User: The target is the lipocalin-like domain-containing protein from Chryseobacterium.

Target sequence: MNYVKTLSVVALFLGISQINAQKKTDTKKTEPKKEAVKQKPADNPTKCTNIKEGTFLRINYPKNLWYMTIKDNVQTEYYNDGKEYVKSSLVFLDDCNYKAVVIDVKGNDRIKVDDVFTNKVIATRDSYIKIQSQIAGDKYDFILVKVK

Starting minibinder: SKEAKIERLKEVADEFIARQEKAQAAADAGKLPRGPGAGPASPLDEKDFNASEEELEFDAAFVKNGAESFDGSLETSIAILRETLEEFIEEILQ

All structures and binding effects here are computed estimates that only experiments could confirm.

Is the binder swap Gln20→Leu a gain-of-affinity substitution?

Reply: No, predicted affinity is essentially unchanged. With either residue at this helix 1 position, the binder has no reliable placement on the target, so there are no contacts to compare. The starting design remains the template for the next variant.

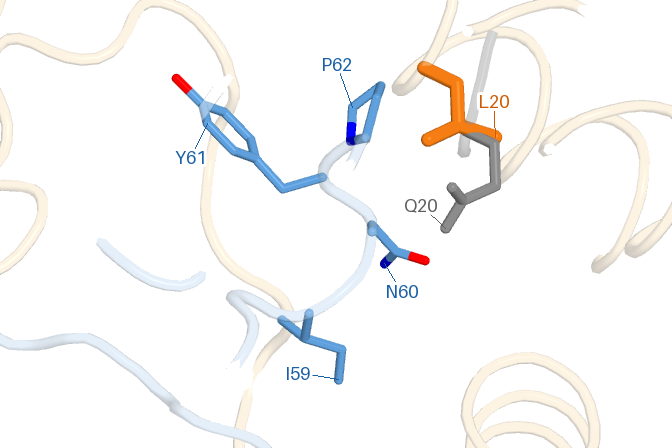
Gln20→Leu, with the old side chain gray, the new one orange, and target Ile59, Asn60, Tyr61 and Pro62 blue. Here and below, any dashes link polar atoms that lie close in one sampled model; the description keeps to bonds found in a majority of the models.

User: Does the Ala41→Met + Ala51→Glu + Leu56→Met variant enhance binding?

Reply: No, modelled binding is about the same. In the binder's loops, Met41 rests on target Tyr140 and Phe142, while Glu51 grazes target Gln39 and Arg125. Met56 in helix 3 also meets that arginine. These contacts bring no clear advantage, and the template stays.

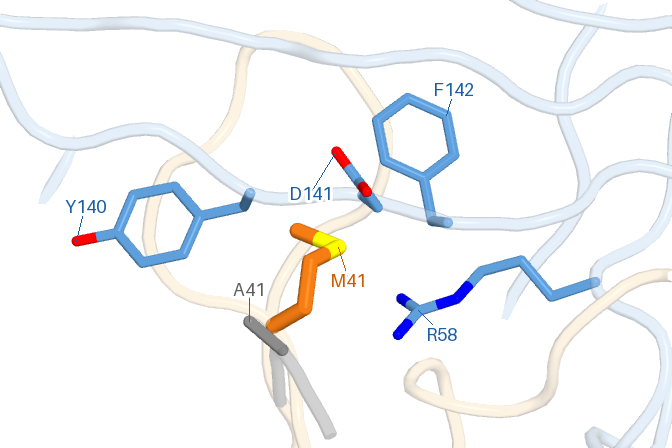
Ala41→Met near target Tyr140, Asp141 and Phe142, with the old binder overlaid on the new pose.

User: What does Gly39→Tyr + Asp71→Glu do to the strength of the complex?

Reply: Nothing notable is predicted. Both swaps lie in loops, and the binder's placement is uncertain before and after, so contacts offer no explanation. Neither is kept.

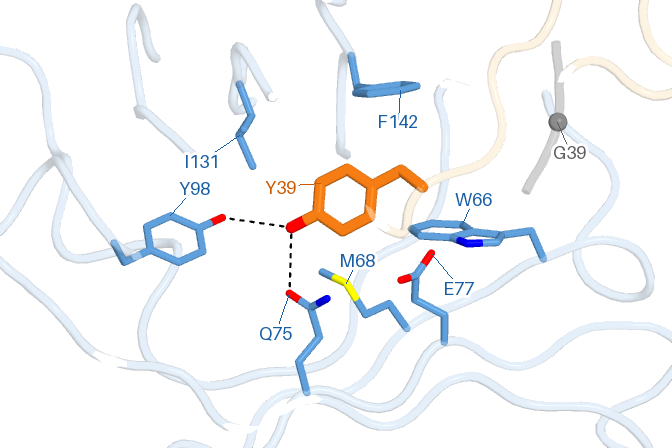
Gly39→Tyr near target Trp66, Glu77 and Phe142, with the old binder overlaid on the new pose.

User: Would you expect Asp45→Glu + Val63→Leu to destabilise the complex?

Reply: No, I expect it to be greatly stabilised. The binder now takes a well-defined position. Glu45 in helix 2 forms a salt bridge with target Arg58, and Leu63 in helix 3 nestles against the target's hydrophobic Leu57, Ile59 and Val145. Each swap adds a carbon while preserving the chemistry, so extra reach may help, though their contributions cannot be separated. This variant becomes the template.

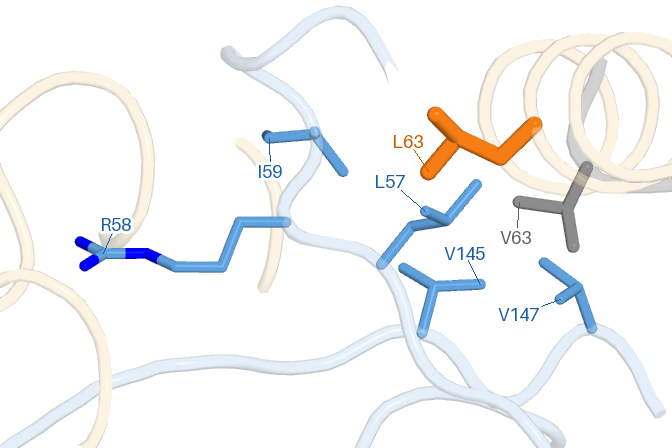
Val63→Leu near target Leu57, Ile59 and Val145, with the old binder overlaid on the new pose.

User: Explain what Arg34→Leu + Asn50→Tyr does to binding.

Reply: It severely impairs predicted binding, leaving no dependable pose. In the template, loop residue Arg34 lies against target Tyr79 and pairs with target Glu84, while Asn50 in helix 2 makes a backbone hydrogen bond to target Gln39. Leucine cannot form the salt bridge, a plausible cost, but the bulky tyrosine may also contribute. Both swaps are dropped.

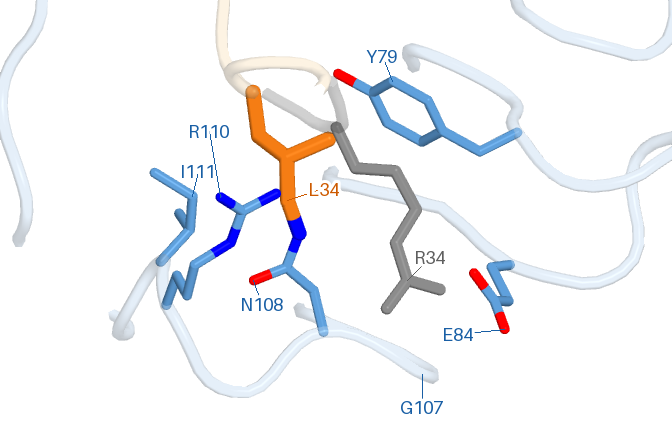
Arg34→Leu beside target Tyr79, Glu84 and Asn108.

User: How does the Gly39→Val variant fare compared with the template?

Reply: It fares worse in the predictions. The backbone of binder Gly39 hydrogen-bonds to target Arg58. With valine, the binder moves, the new residue only brushes target Tyr140, and binder Gly37 loses its hydrogen bond to target Glu77. A branched side chain probably disturbs the bound loop's shape; the earlier tyrosine here had no settled pose to disturb. Glycine stays.

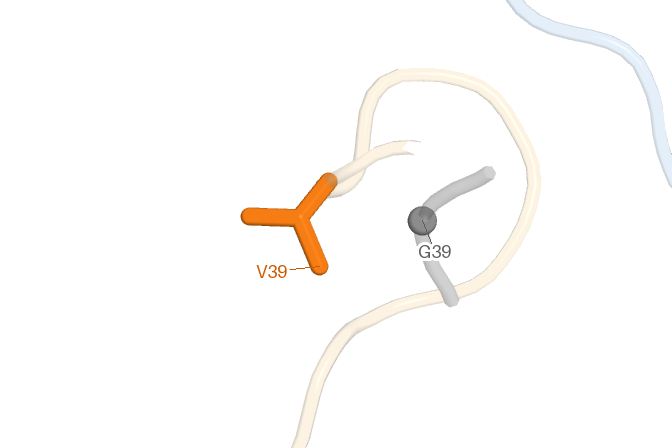
Gly39→Val, with the old binder overlaid on the new pose and no target residue close enough to show.

User: Is Leu32→Ser + Glu46→Asp + Glu53→Arg a gain-of-affinity combination?

Reply: No, computed affinity falls sharply, and the placement becomes uncertain. The template's loop residue Leu32 covers target Tyr61 and Leu65, Glu46 in helix 2 forms a salt bridge with target Lys130, and Glu53 in helix 3 lies against target Lys40. Lost hydrophobic surface, a shorter acid or a positive charge beside lysine could each hurt. The template is unchanged.

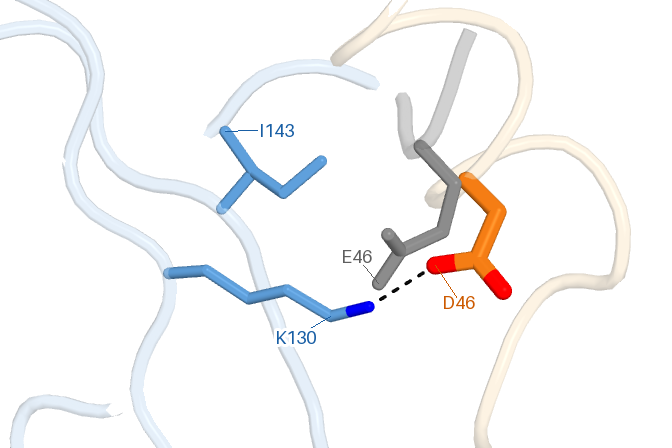
Glu46→Asp beside target Lys130 and Ile143.

User: Does the Phe49→Leu variant enhance binding?

Reply: No, it greatly reduces predicted binding. Phe49 in helix 2 sits among target Ala123, Thr124, Arg125, Tyr128, Lys130 and Ile143, and its backbone hydrogen-bonds to that arginine. With leucine, no reliable pose remains. Hydrophobicity alone therefore seems insufficient, and this patch probably needs the broad, flat ring. Phenylalanine is retained.

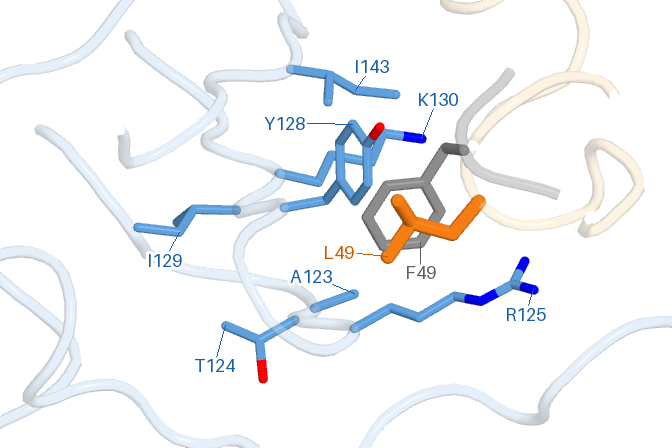
Phe49→Leu among target Ala123, Arg125, Tyr128, Lys130 and Ile143.

User: What does Ser1→Tyr + Phe49→Glu + Ser73→Tyr do to the strength of the complex?

Reply: It weakens the modelled complex drastically, and the binder has no clear placement. In the template's loops, Ser1 makes no lasting target contact and Ser73 only skims target Pro62 and Asn64. Trading the Phe49 ring for a charge is the likeliest cause, given the leucine result, although the tyrosines may add to it. None carries forward.

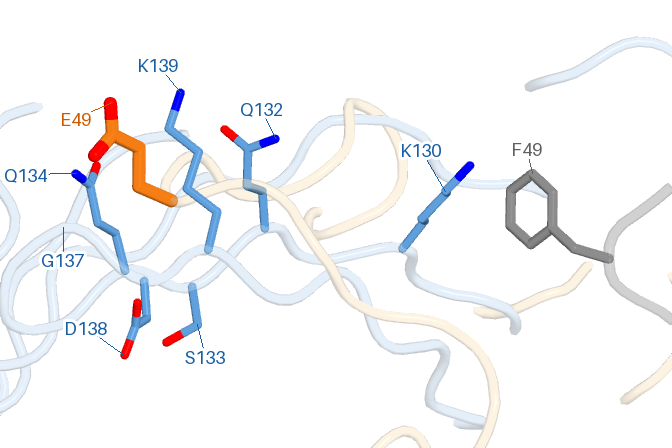
Phe49→Glu near target Lys130, Gln132 and Lys139, with the variant overlaid on the template's pose.

User: Would you expect Gly66→Gln to destabilise the complex?

Reply: No, the complex is predicted to be much more stable. Gly66 in helix 3 hardly reaches target Lys63, whereas glutamine lies against both that lysine and target Leu57, apparently filling vacant space. Elsewhere, binder Gln20, Leu32 and Pro36 gain contacts with target Tyr61, Tyr79 and Ser133, respectively. Glutamine also favors a helix more than glycine does, which may help. This variant is the new template.

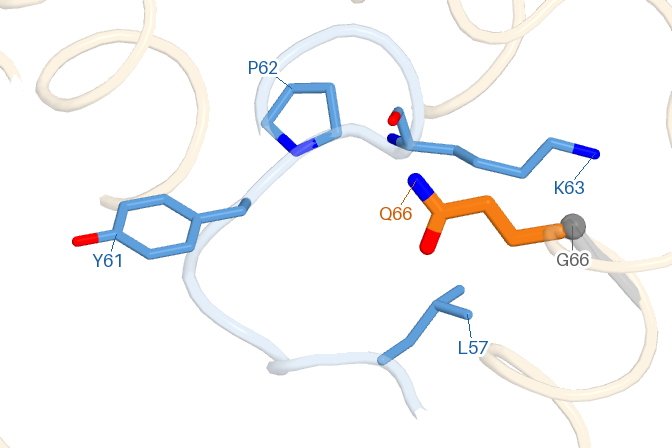
Gly66→Gln beside target Leu57, Tyr61, Pro62 and Lys63.

User: Explain what Ile17→Leu + Pro40→Tyr + Ser52→Trp does to binding.

Reply: It strongly impairs computed binding. Binder loop residue Pro40 rests on target Tyr140 and makes a backbone hydrogen bond to target Arg58; its replacement retains only a faint touch on Tyr140. The binder shifts, pulling its Pro36 off target Phe117 and Ser133. Leu17 in helix 1 now reaches target Phe13, and loop residue Trp52 leans on target Val37, without compensating. Losing proline's rigidity may matter, but that swap is not isolated. The template stands.

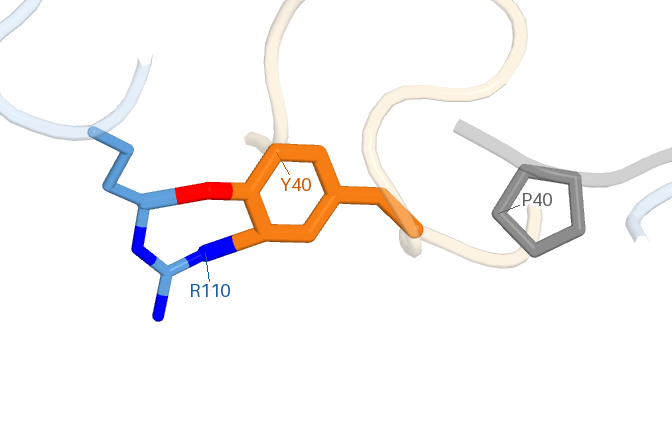
Pro40→Tyr near target Arg110, with the old binder overlaid on the new pose.

User: How does Phe16→Val + Arg19→Ala + Asp59→Val fare against the template?

Reply: It is predicted to fare better. In helix 1, Val16 maintains contact with target Ile59, and Ala19 still touches target Asn60 without arginine's hydrogen bond. In helix 3, binder Val59 stays against target Ile59 but gives up aspartate's hydrogen bond to target Tyr128. Binder Leu56 now bonds to that tyrosine through its backbone and leaves target Arg125, while binder Glu45 gains contact with target Ile59. Compact nonpolar neighbours may suit that isoleucine, though no single swap can take the credit. All three enter the template.

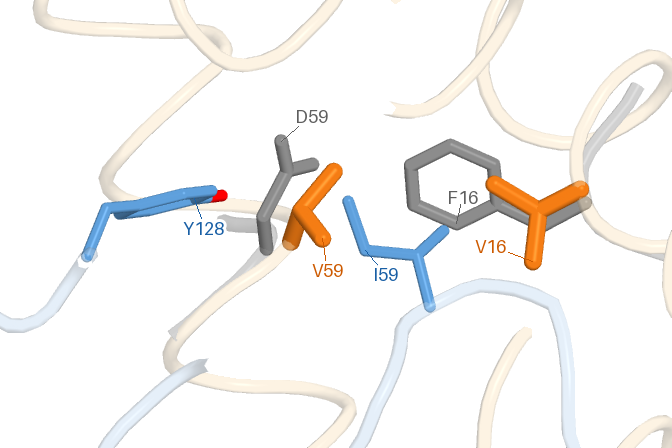
Asp59→Val + Phe16→Val beside target Ile59 and Tyr128.

User: Is Pro40→Asp + Ala41→Tyr + Phe49→Asp a gain-of-affinity combination?

Reply: No, it reduces predicted affinity. In the repositioned binder, Asp40 makes only glancing contacts, Tyr41 lacks alanine's backbone pairing with target Asp141, and Asp49 exchanges the ring's extensive packing for a backbone hydrogen bond to target Gln39. New contacts from helix 3 to target Arg125 and Tyr128 apparently cannot cover these losses. The swaps are set aside.

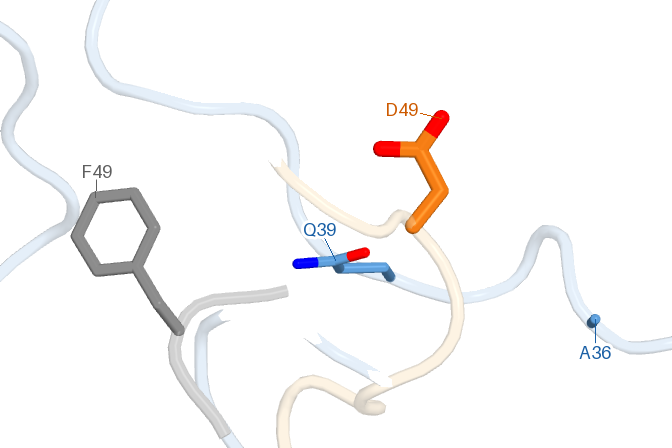
Phe49→Asp near target Ala36 and Gln39, with the old binder overlaid on the new pose.

User: Does the Ala19→Val + Gln24→Met variant enhance binding?

Reply: No, modelled binding is reduced. These helix 1 positions keep their respective target partners, Asn60 and Leu65, so local contacts do not explain it. The binder does move, gaining some contacts while its Leu32, Arg34 and Pro36 lose interactions with target Tyr79, Asn108 and Phe117, respectively. The cost may lie in that loop. Neither swap is adopted.

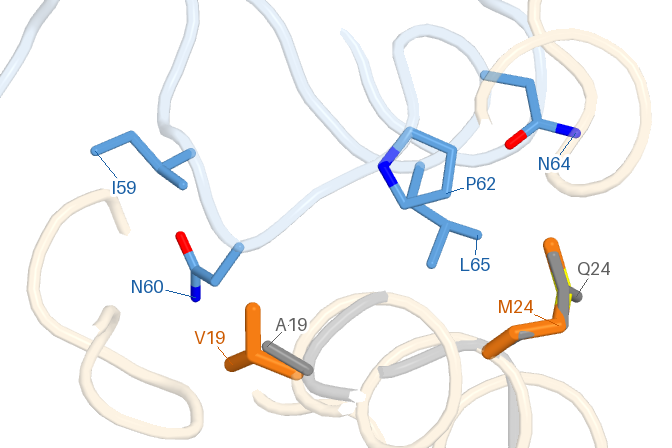
Ala19→Val + Gln24→Met near target Asn60 and Leu65, with the old binder overlaid on the new pose.

User: What does Glu45→Pro + Val59→Asp + Ala60→Ser do to the strength of the complex?

Reply: It is expected to weaken it greatly. Binder Pro45 loses the salt bridge to target Arg58 and may distort helix 2. In helix 3, Asp59 returns a charge beside target Ile59, while Ser60, like alanine, scarcely meets the target. The pose changes, and binder Gly37 and Ala38 lose their backbone hydrogen bonds to target Arg58. Disruption around that arginine is a plausible cause. The template is retained.

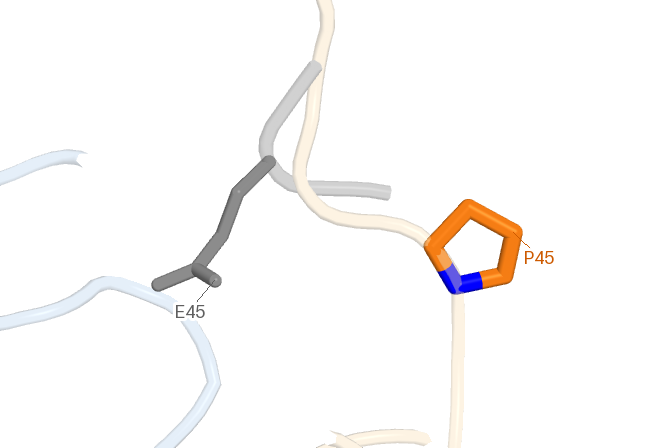
Glu45→Pro, with the old binder overlaid on the new pose and no target residue near enough to draw.

User: Would you expect Gly37→Lys to destabilise the complex?

Reply: Yes, the predicted complex is less stable. Binder loop residue Gly37 hydrogen-bonds through its backbone to target Arg58 and Glu77. Lysine instead lies on target Tyr140 in an altered pose, and neighbouring loop contacts disappear. A new salt bridge between binder Asp48 and target Lys130 does not offset this. The loop probably depends on glycine's small size or flexibility, and the template keeps it.

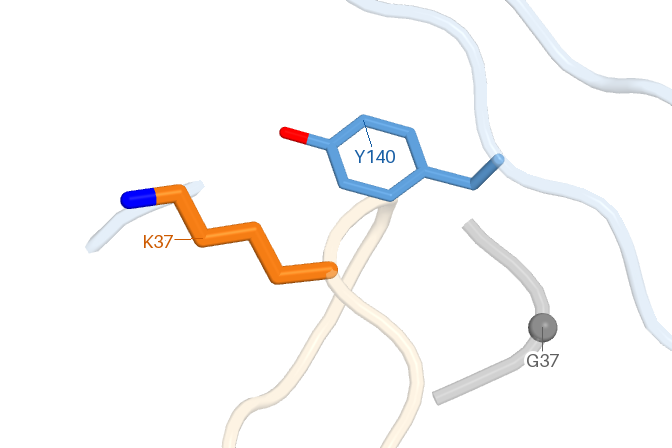
Gly37→Lys near target Tyr140, with the old binder overlaid on the new pose.

User: Explain what Asp48→Glu does to binding.

Reply: It leaves computed binding about the same. Either acid at this helix 2 position touches target Ile59. Elsewhere, gains such as binder Leu44 meeting target Ile59 accompany the loss of contact between binder Glu45 and target Asn60. The extra length seems tolerated without clear benefit, so aspartate stays.

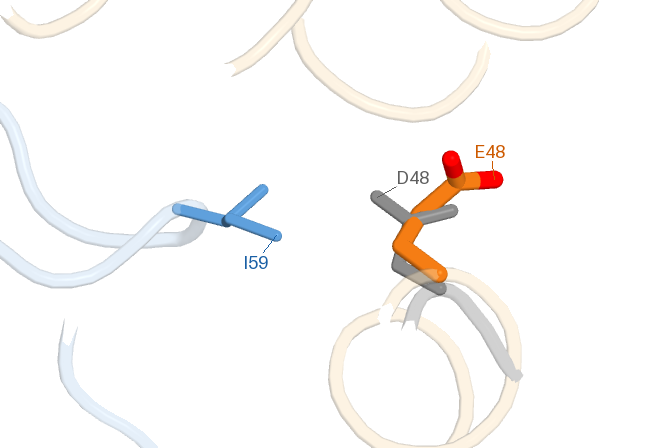
Asp48→Glu beside target Ile59.

User: Which design is best overall?

Reply: The template carrying Phe16→Val + Arg19→Ala + Asp45→Glu + Asp59→Val + Val63→Leu + Gly66→Gln. It has a well-defined modelled interface and is predicted to bind far better than the start.

Its sequence: SKEAKIERLKEVADEVIAAQEKAQAAADAGKLPRGPGAGPASPLEEKDFNASEEELEFVAAFLKNQAESFDGSLETSIAILRETLEEFIEEILQ

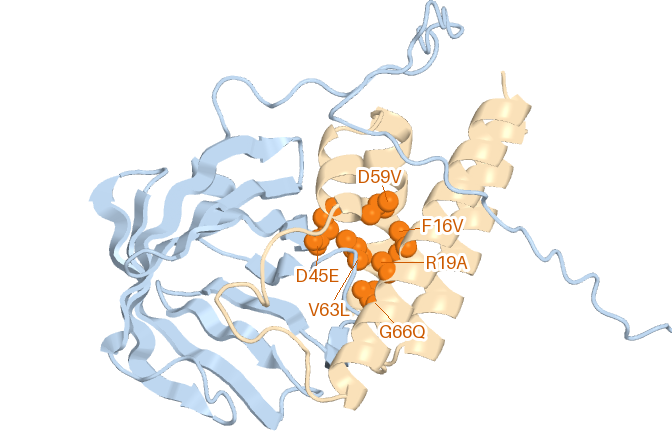
The whole final complex, with the target pale blue, the binder pale orange and side chains that differ from the start as orange spheres.

User: What does this target want from a binder?

Reply: The predictions favor an aromatic ring at binder position 49, set against target Arg125, Tyr128 and Ile143, and glutamine at 66, reaching target Leu57 and Lys63. They also favor glycines at binder positions 37 and 39, in a loop whose backbone bonds to target Arg58 and Glu77. Single swaps support each of these.

Combined swaps give less specific support for leucine at binder position 63 and valines at 16 and 59, all around target Ile59, with alanine at 19. The preferred design also keeps hydrophobic Leu32 and rigid Pro40, and pairs its Arg34, Glu45 and Glu46 with the opposite charges of target Glu84, Arg58 and Lys130.

The predictions argue against shrinking or charging binder position 49, adding bulk to the glycine-rich loop, or disturbing those salt bridges. New contacts are a poor trade when they come with the loss of that loop's hold on the target.